# Side-chain replacements in a minibinder against inosine-5'-monophosphate dehydrogenase

The binder covers a mostly helical surface of inosine-5'-monophosphate dehydrogenase, where exposed leucine, methionine, valine and tyrosine side chains lie among charged residues and beside short loops. It is an 88-residue minibinder that meets this surface with its first and third helices.

Target sequence: MKTVAQLLKLKDQKNQEVHQIKPDHMVLEALMKMAEKNVGALLVVENDEVLGIISERDYARKLVLHGRSSVGTPVRDIMVSPVITVNTHQTVDTCLGIMSDKRLRHLPVVEDGKLIGLLSIGDLVKEAIAEQAELIRQLEQYIRGE

Starting binder sequence: SLILRVLTRALKEAIEAYFGVSDDLARSLIKEATKVERGNTATVYHIVLRPPGISDEKVRKVIRASQQFAREFGQKLGRTVIADVRFI

Predicted structure:
């Protein structure tokens, strides 16, 4: 089973930025960045510390339904905090378990107090499916004498 | 276009919130999205399929939320941004 480190390496980390925003920026700025980067969530970071996660779901549930202004609401007011993080040694299966148990869609990867990356449920599910497909292919090759 | 993408994403979230539908369904209800620019004004037209059982009040709330977001977004850009949302 792949580790978080192995998954991040496969994702071509030199070209993959962990998209961030500061807690005192406004929700509108977060939504603009999510659209620009084509992501559904951003890490909320200040002074190299991960404080939370803000998502389009938070905007829908916390601003839209309550009629609040995206230009007048800071990110810290609606972000999910505190965050649950994983390290590079944990497995894809462990991370999926954490996401399922805590109903999370994103996990920051932190190693030695440093932000390494961000995993989405899509990243983990894609890898889990690929590993199952590879196992099936190897079993079929063994049965057929390849 | 960033303006088209941002307004379309904001509209989808408003639909999810007020109609109580999934992300996939909300996305599928948006049938057309077009941006027209004239001078410093950008107008984004959306055609949205109204699901059975959705009240006029919820439709008006989605429209108002989209219009408010467009005004705020335009202010940030230094432009006039208009959301024109029609339900069919």
């Amino acid at each position: 089973m792949k580790t978080v480190a192995q998954l991040l390496k496969l994702k071509d980390q030199k070209n993959q930025e962990v998209h961030q925003i500061k807690p005192d920026h406004m929700v509108l700025e977060a939504l603009m960045k999510m659209a620009e980067k084509n992501v559904g969530a951003l890490l909320v970071v200040e002074n190299d510390e991960v404080l939370g996660i803000i998502s389009e779901r938070d905007y829908a549930r916390k601003l839209v339904l309550h009629g609040r202004s995206s230009v007048g609401t800071p990110v810290r007011d609606i972000m999910v905090s505190p965050v649950i993080t994983v390290n590079t040694h944990q497995t894809v299966d462990t991370c999926l378990g954490i996401m399922s148990d805590k109903r999370l869609r994103h996990l920051p990867v932190v190693e030695d107090g440093k932000l390494i990356g961000l995993l989405s449920i899509g990243d983990l599910v894609k890898e889990a499916i690929a590993e199952q497909a590879e196992l099936i292919r190897q079993l079929e090759q063994y049965i057929r004498g390849e | 276009s960033l303006i088209l993408r941002v307004l379309t994403r904001a509209l989808k979230e408003a639909i999810e919130a007020y109609f109580g539908v999934s992300d996939d369904l909300a996305r599928s209800l948006i049938k057309e999205a077009t941006k027209v620019e004239r001078g410093n004004t950008a107008t984004v037209y959306h055609i949205v399929l109204r699901p059975p059982g959705i009240s006029d009040e919820k439709v008006r709330k989605v429209i108002r939320a989209s219009q408010q977001f467009a005004r705020e977004f335009g202010q940030k850009l230094g432009r006039t941004v208009i959301a024109d949302v029609r339900f069919i």

At the start, binder helix 1 runs from target Ala35 and Glu36, past Glu56, to Val64 and Leu65. Helix 3 lies over target Leu28, Leu31 and Met32 and reaches the loop from Ser69 to Val71.

All structures and binding effects described here are computed, and only experiments could confirm them. Each trial makes one replacement in the template, meaning the best design so far, and is judged against it.

## Trial 1: E72L

E72L is predicted to weaken binding greatly. In the template, Glu72 on binder helix 3 forms hydrogen bonds with target Ser69 and Ser70, including the Ser70 backbone, and rests against Val71. The leucine variant cannot be placed reliably on the target. A hydrocarbon side chain is probably a poor substitute for a carboxylate at this polar loop, and Glu72 stays.

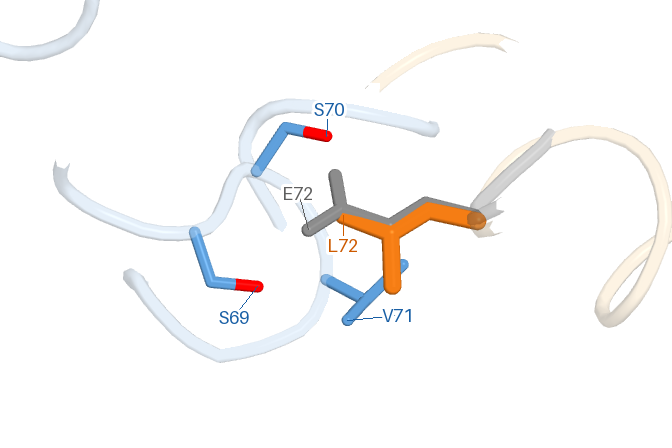
E72L overlaid on the template's pose, with the old side chain in gray, the new one in orange and target Ser69, Ser70 and Val71 in blue. These views use one predicted model apiece and draw its polar contacts as dashes; some don't hold up in repeat predictions, and the text doesn't count them.

## Trial 2: A14I

With A14I, the modelled interaction gets much stronger. Ala14 on binder helix 1 only grazes target Val64, whereas isoleucine reaches far enough to sit against it. The added hydrophobic contact is the likely source of the gain, which comes even though binder Val6 loses touch with target Ala35. This variant becomes the template.

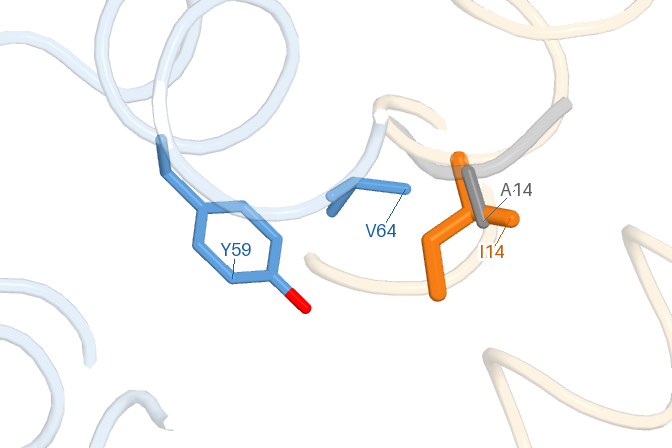
A14I shown with target Tyr59 and Val64.

## Trial 3: R9N

R9N is expected to reduce affinity. Arg9 on binder helix 1 lies along target Ala35, hydrogen-bonds to Asn38 and the Val39 backbone, and forms a salt bridge with Glu56. Asparagine makes only glancing contact with Ala35 and Glu56, while binder Val6 shifts from target Met32 to Ala35. The short, neutral amide seems to lack the reach and charge this site favors, so Arg9 is kept.

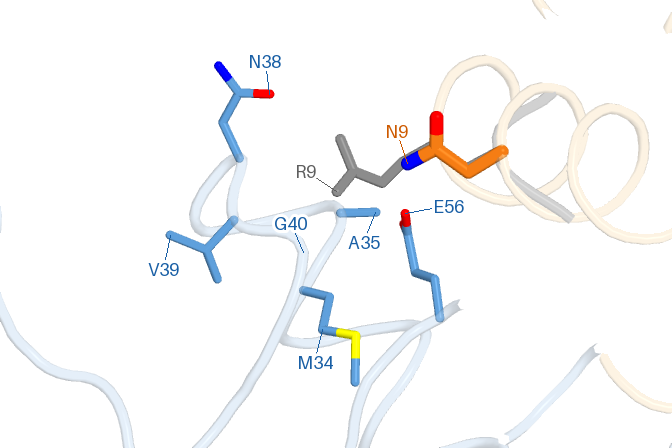
R9N among target Met34, Ala35, Asn38, Val39, Gly40 and Glu56.

## Trial 4: I14L

Predicted binding is reduced by I14L. Leucine keeps the contact with target Val64 and adds one with Tyr59, while binder Glu13 loses its own contact with that tyrosine. This exchange does not readily explain the result, though the beta-branched shape of isoleucine may simply fit the space better. The template retains Ile14.

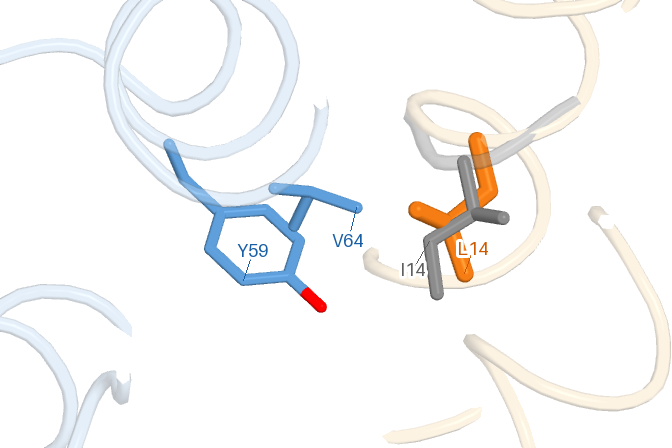
I14L beside target Tyr59 and Val64.

## Trial 5: E72S

E72S is predicted to impair binding severely. No dependable bound arrangement emerges to compare with the glutamate's hold on target Ser69 and Ser70. Serine can form hydrogen bonds, but it is uncharged and much shorter, which suggests that polarity alone is not enough at this loop. The replacement is dropped.

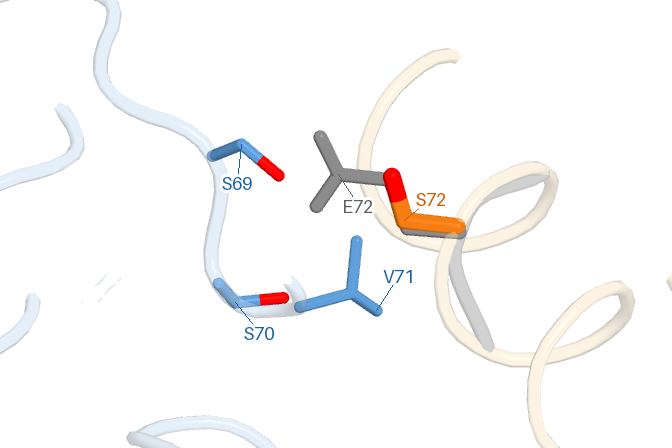
E72S superimposed on the template's pose, near target Ser69, Ser70 and Val71.

## Trial 6: E72Q

The modelled interaction gets far weaker with E72Q. Glutamine has nearly the size and shape of glutamate, yet the binder's position on the target again becomes uncertain. Together with the leucine and serine results, this points to the carboxylate itself, a strong hydrogen-bond acceptor suited to the hydroxyl and backbone groups of the target's serine loop. Binder Glu72 remains.

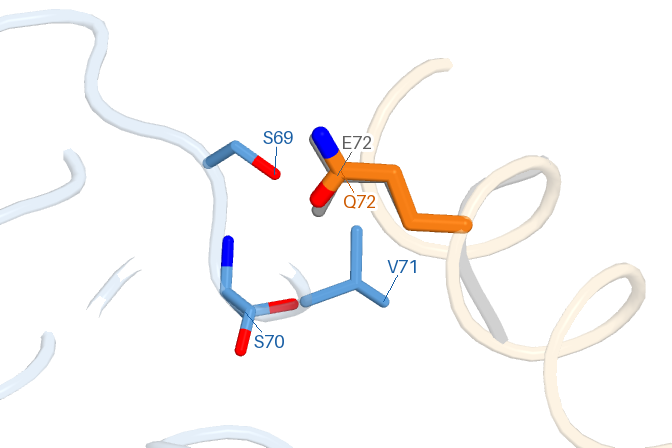
E72Q laid over the template's pose, with target Ser69, Ser70 and Val71.

## Trial 7: R9V

R9V is expected to reduce affinity sharply. The variant yields no trustworthy complex, so its new contacts are unknown. A valine side chain can supply neither the salt bridge to target Glu56 nor the hydrogen bonds to Asn38 and Val39, and it is less favorable in a helix than arginine. These drawbacks may act together, and the template keeps Arg9.

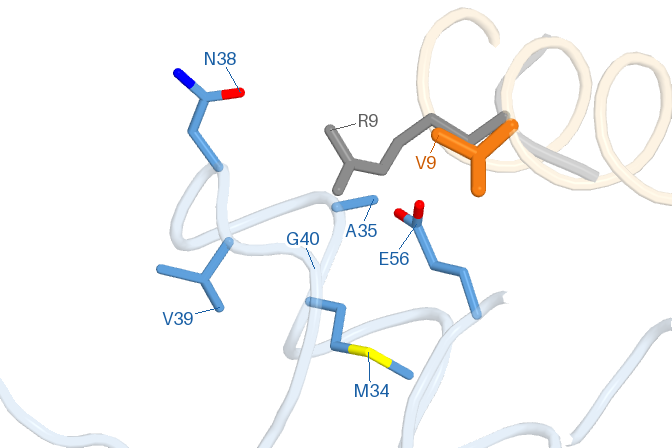
R9V shown with target Met34, Ala35, Asn38, Val39, Gly40 and Glu56.

## Trial 8: F73L

Predicted binding is improved by F73L. Phe73 on binder helix 3 touches target Leu28 and Met32, and leucine keeps only Met32. Elsewhere, binder Val6 regains target Ala35 and binder Glu72 settles against target Ser70, while binder Glu13 loses target Tyr59. One reading is that the smaller hydrophobic side chain lets the rest of the interface seat better. Leu73 is carried forward alongside Ile14.

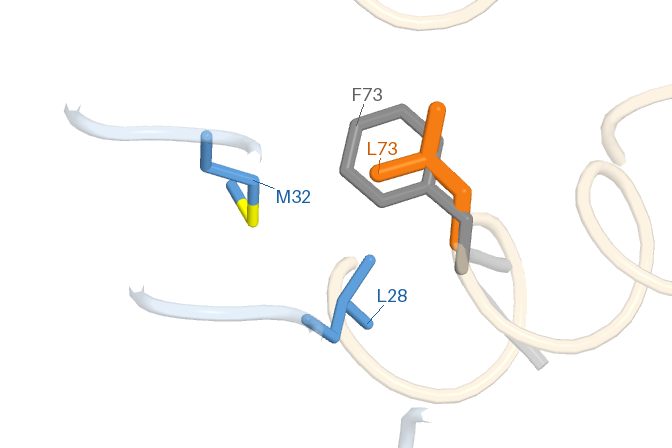
F73L next to target Leu28 and Met32.

## Trial 9: R5Y

R5Y is predicted to weaken binding. Arg5, near the start of binder helix 1, hydrogen-bonds to the backbone of target Ala35, a residue that tyrosine merely brushes. Binder Leu2 also loses contact with Ala35, and binder Arg9 lies less snugly against target Glu56. The rigid ring probably cannot position a donor as the flexible arginine does, so Arg5 stays.

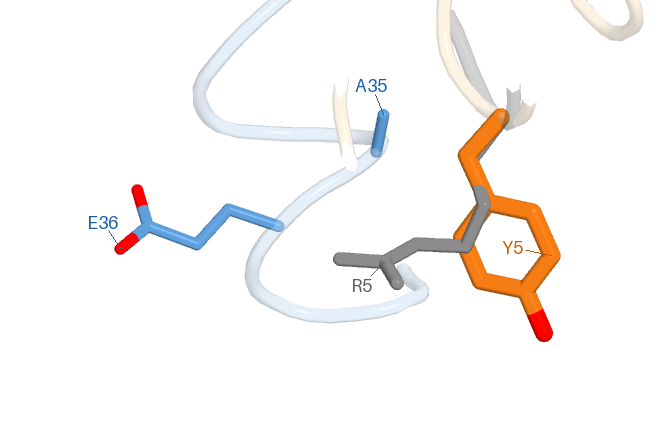
R5Y beside target Ala35 and Glu36.

## Trial 10: E13M

With E13M, predicted binding is essentially unchanged. Glu13 on binder helix 1 sits against target Glu56, bringing like charges together. Methionine removes that pairing and touches both Glu56 and Tyr59. Binder Ala17 gains contact with target Val64, but binder Arg9 loses its close fit against Glu56. These changes may cancel, or the repulsion may cost little to begin with. The template keeps Glu13.

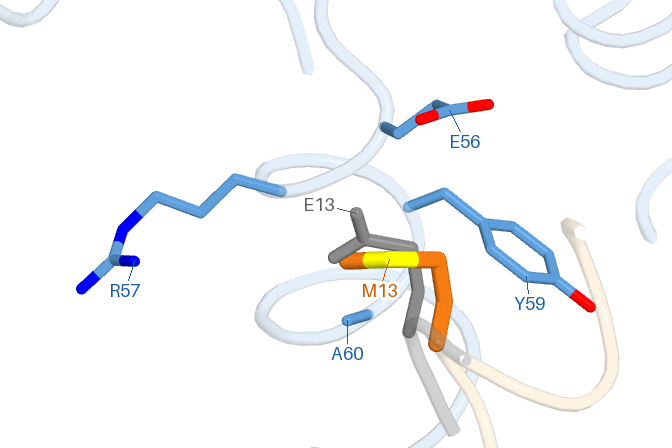
E13M with target Glu56, Arg57, Tyr59 and Ala60.

## Trial 11: F69L

F69L is expected to enhance affinity. Phe69 on binder helix 3 contacts target Leu28, Leu31 and Tyr59, and leucine gives up Leu28 while holding the others. Along binder helix 1, new packing appears between Arg9 and target Asn38, Glu13 and target Arg57, and Ile14 and target Tyr59. Binder Glu72 fits less closely against target Ser69 but keeps the hydrogen bond. Removing bulk from helix 3 plausibly lets helix 1 settle onto the target. Leu69 joins the template.

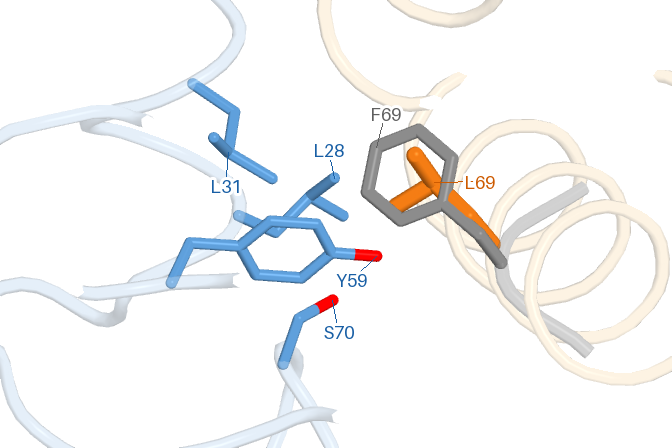
F69L among target Leu28, Leu31, Tyr59 and Ser70.

## Trial 12: E13F

E13F leaves the modelled interaction about as strong as before. Phenylalanine touches target Glu56 and Arg57, as glutamate does, but without the negative charge. Binder Tyr18 gains a hydrogen bond to the backbone of target Val64, while binder Leu69 loses target Tyr59. Since methionine also makes little difference, position 13 appears tolerant. The replacement is not adopted.

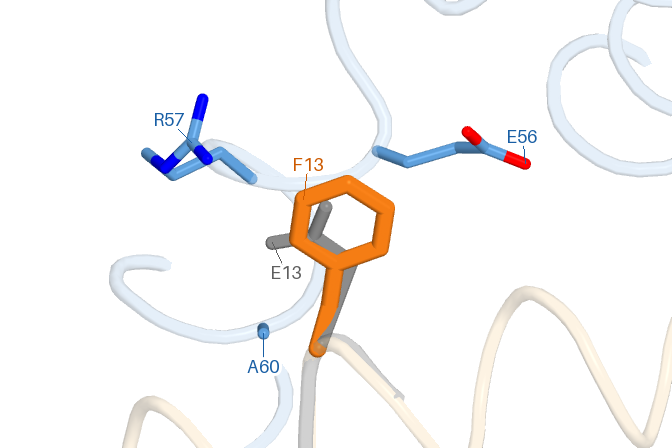
E13F near target Glu56, Arg57 and Ala60.

## Trial 13: V6L

V6L has no appreciable effect on predicted binding. Val6 on binder helix 1 rests on target Met32 and Ala35, and leucine extends to Leu31 as well. In exchange, binder Leu69 loses Leu31, and binder Arg9 loses its packing against target Ala35 and Asn38. The larger side chain seems to gain contact at its neighbors' expense, and Val6 is retained.

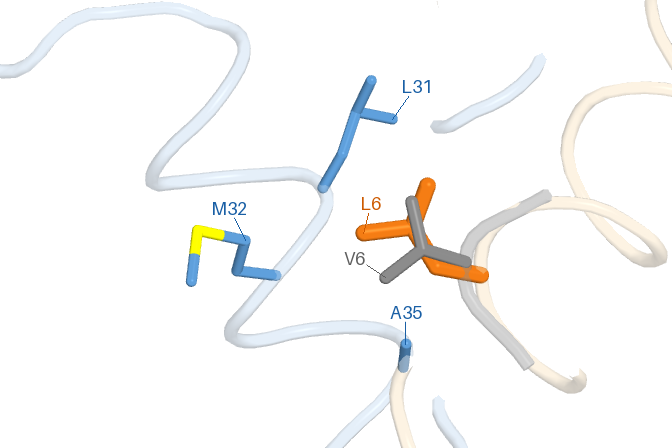
V6L alongside target Leu31, Met32 and Ala35.

## Trial 14: Y18F

Expected affinity holds steady with Y18F. On binder helix 1, either ring lies against target Val64 and Leu65. The hydrogen bond from Tyr18 to the Val64 backbone, present in the starting design, is already absent from this template, which may be why the hydroxyl is dispensable. Tyr18 stays.

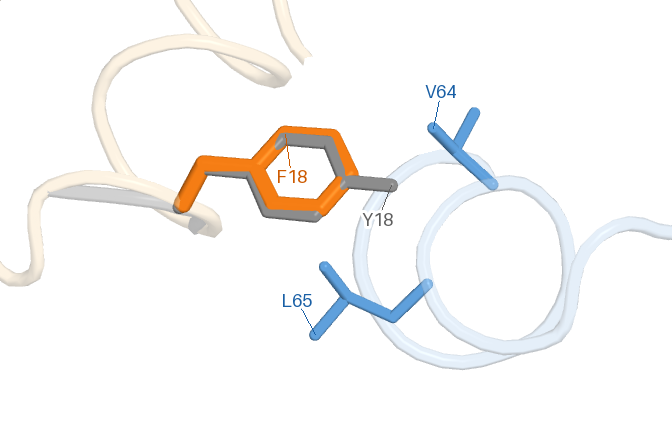
Y18F beside target Val64 and Leu65.

## Trial 15: L69K

L69K is predicted to impair binding by a wide margin. Binder Leu69 nestles against target Leu31 and Tyr59, whereas the lysine variant has no reliably modelled position on the target. The likely cause is the cost of burying a charged amine in a hydrophobic patch that accepts both leucine and phenylalanine. The template keeps Leu69.

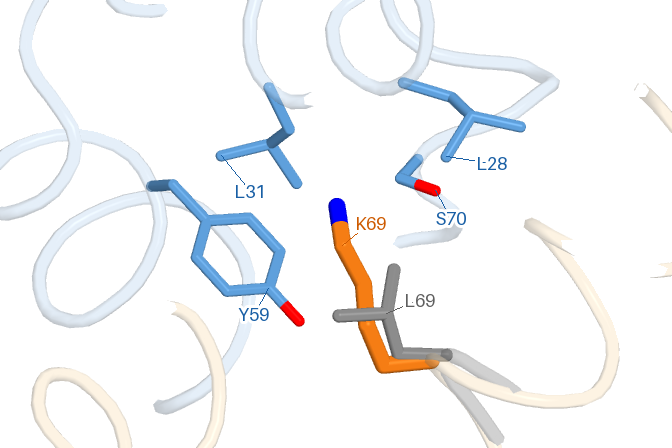
L69K overlaid on the template's pose, with target Leu28, Leu31, Tyr59 and Ser70.

## Trial 16: R9K

Predicted binding is about the same after R9K. Lysine preserves the salt bridge with target Glu56 and the contact with Ala35, but gives up the hydrogen bonds to Asn38 and the Val39 backbone. Set beside the asparagine and valine results, this suggests that a long, positively charged side chain matters more than those hydrogen bonds. Arg9 remains in the template.

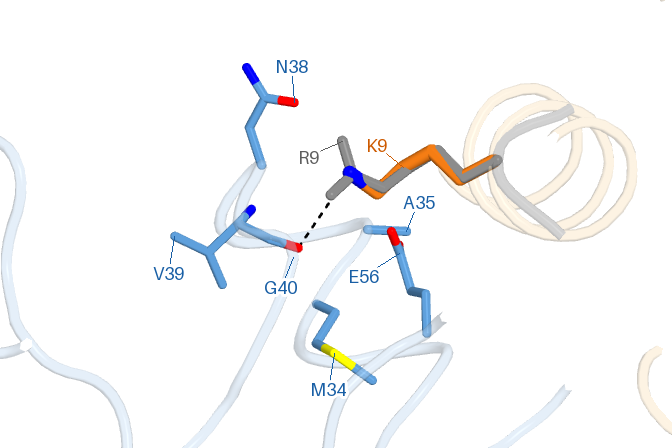
R9K among target Met34, Ala35, Asn38, Val39, Gly40 and Glu56.

## Trial 17: Y18L

Y18L is expected to leave affinity roughly unchanged. Leucine holds on to target Leu65 but no longer reaches Val64. Binder Ala17 gains target Arg61, while binder Glu13 loses target Arg57 and binder Leu69 loses target Tyr59. An aromatic ring appears unnecessary at this end of the interface, but with no predicted gain, Tyr18 is kept.

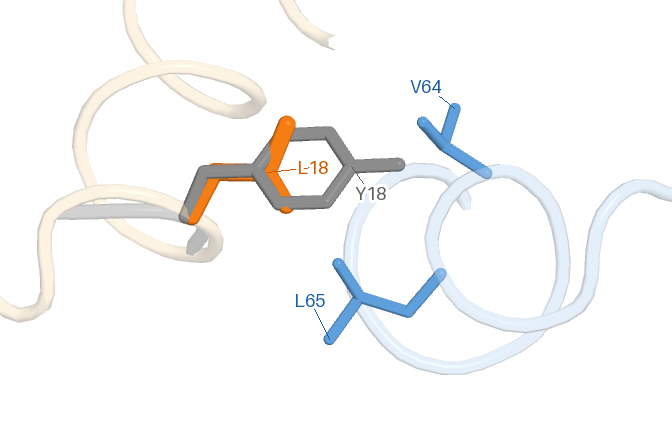
Y18L next to target Val64 and Leu65.

## The design with A14I, F73L and F69L

The best design of the series carries A14I, F73L and F69L. Its predicted binding is greatly improved over the start, and its interface is modelled with confidence.

Final binder sequence: SLILRVLTRALKEIIEAYFGVSDDLARSLIKEATKVERGNTATVYHIVLRPPGISDEKVRKVIRASQQLARELGQKLGRTVIADVRFI

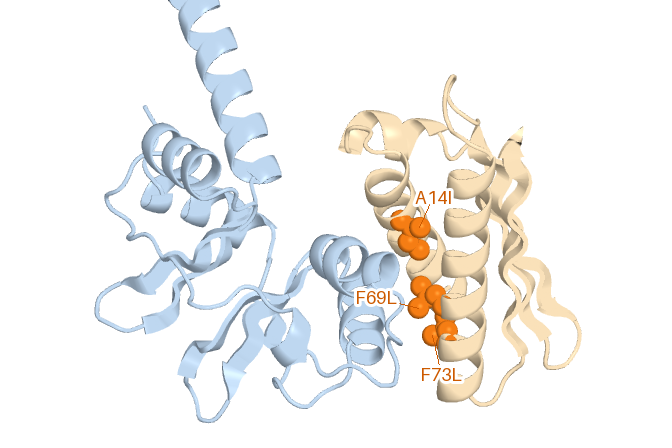
The whole final complex, with the target in pale blue, the binder in pale orange and the side chains that differ from the start as orange spheres.

## What this target wants from a binder

The predictions favor polar anchors on both binder helices. Position 72 calls for glutamate facing target Ser69 and Ser70, and position 9 for arginine or lysine reaching target Glu56. At position 5, arginine bonded to the backbone of target Ala35 is preferred over tyrosine. The final model also has salt bridges from binder Glu16 to target Arg57 and from binder Lys76 to target Glu29, though no trial tests them.

At the hydrophobic contacts, the predictions favor fit over bulk. Isoleucine at binder position 14, against target Val64 and Tyr59, does better than alanine or leucine. Leucine does better than phenylalanine at position 69, against target Leu31 and Tyr59, and at position 73, against target Met32. Binder positions 6, 13 and 18 accept the hydrophobic alternatives tried with little predicted change.

The replacements to avoid, by these predictions, are those that remove the carboxylate at binder position 72, even in favor of glutamine, put a short neutral side chain at position 9, or bring a charge such as lysine's into position 69.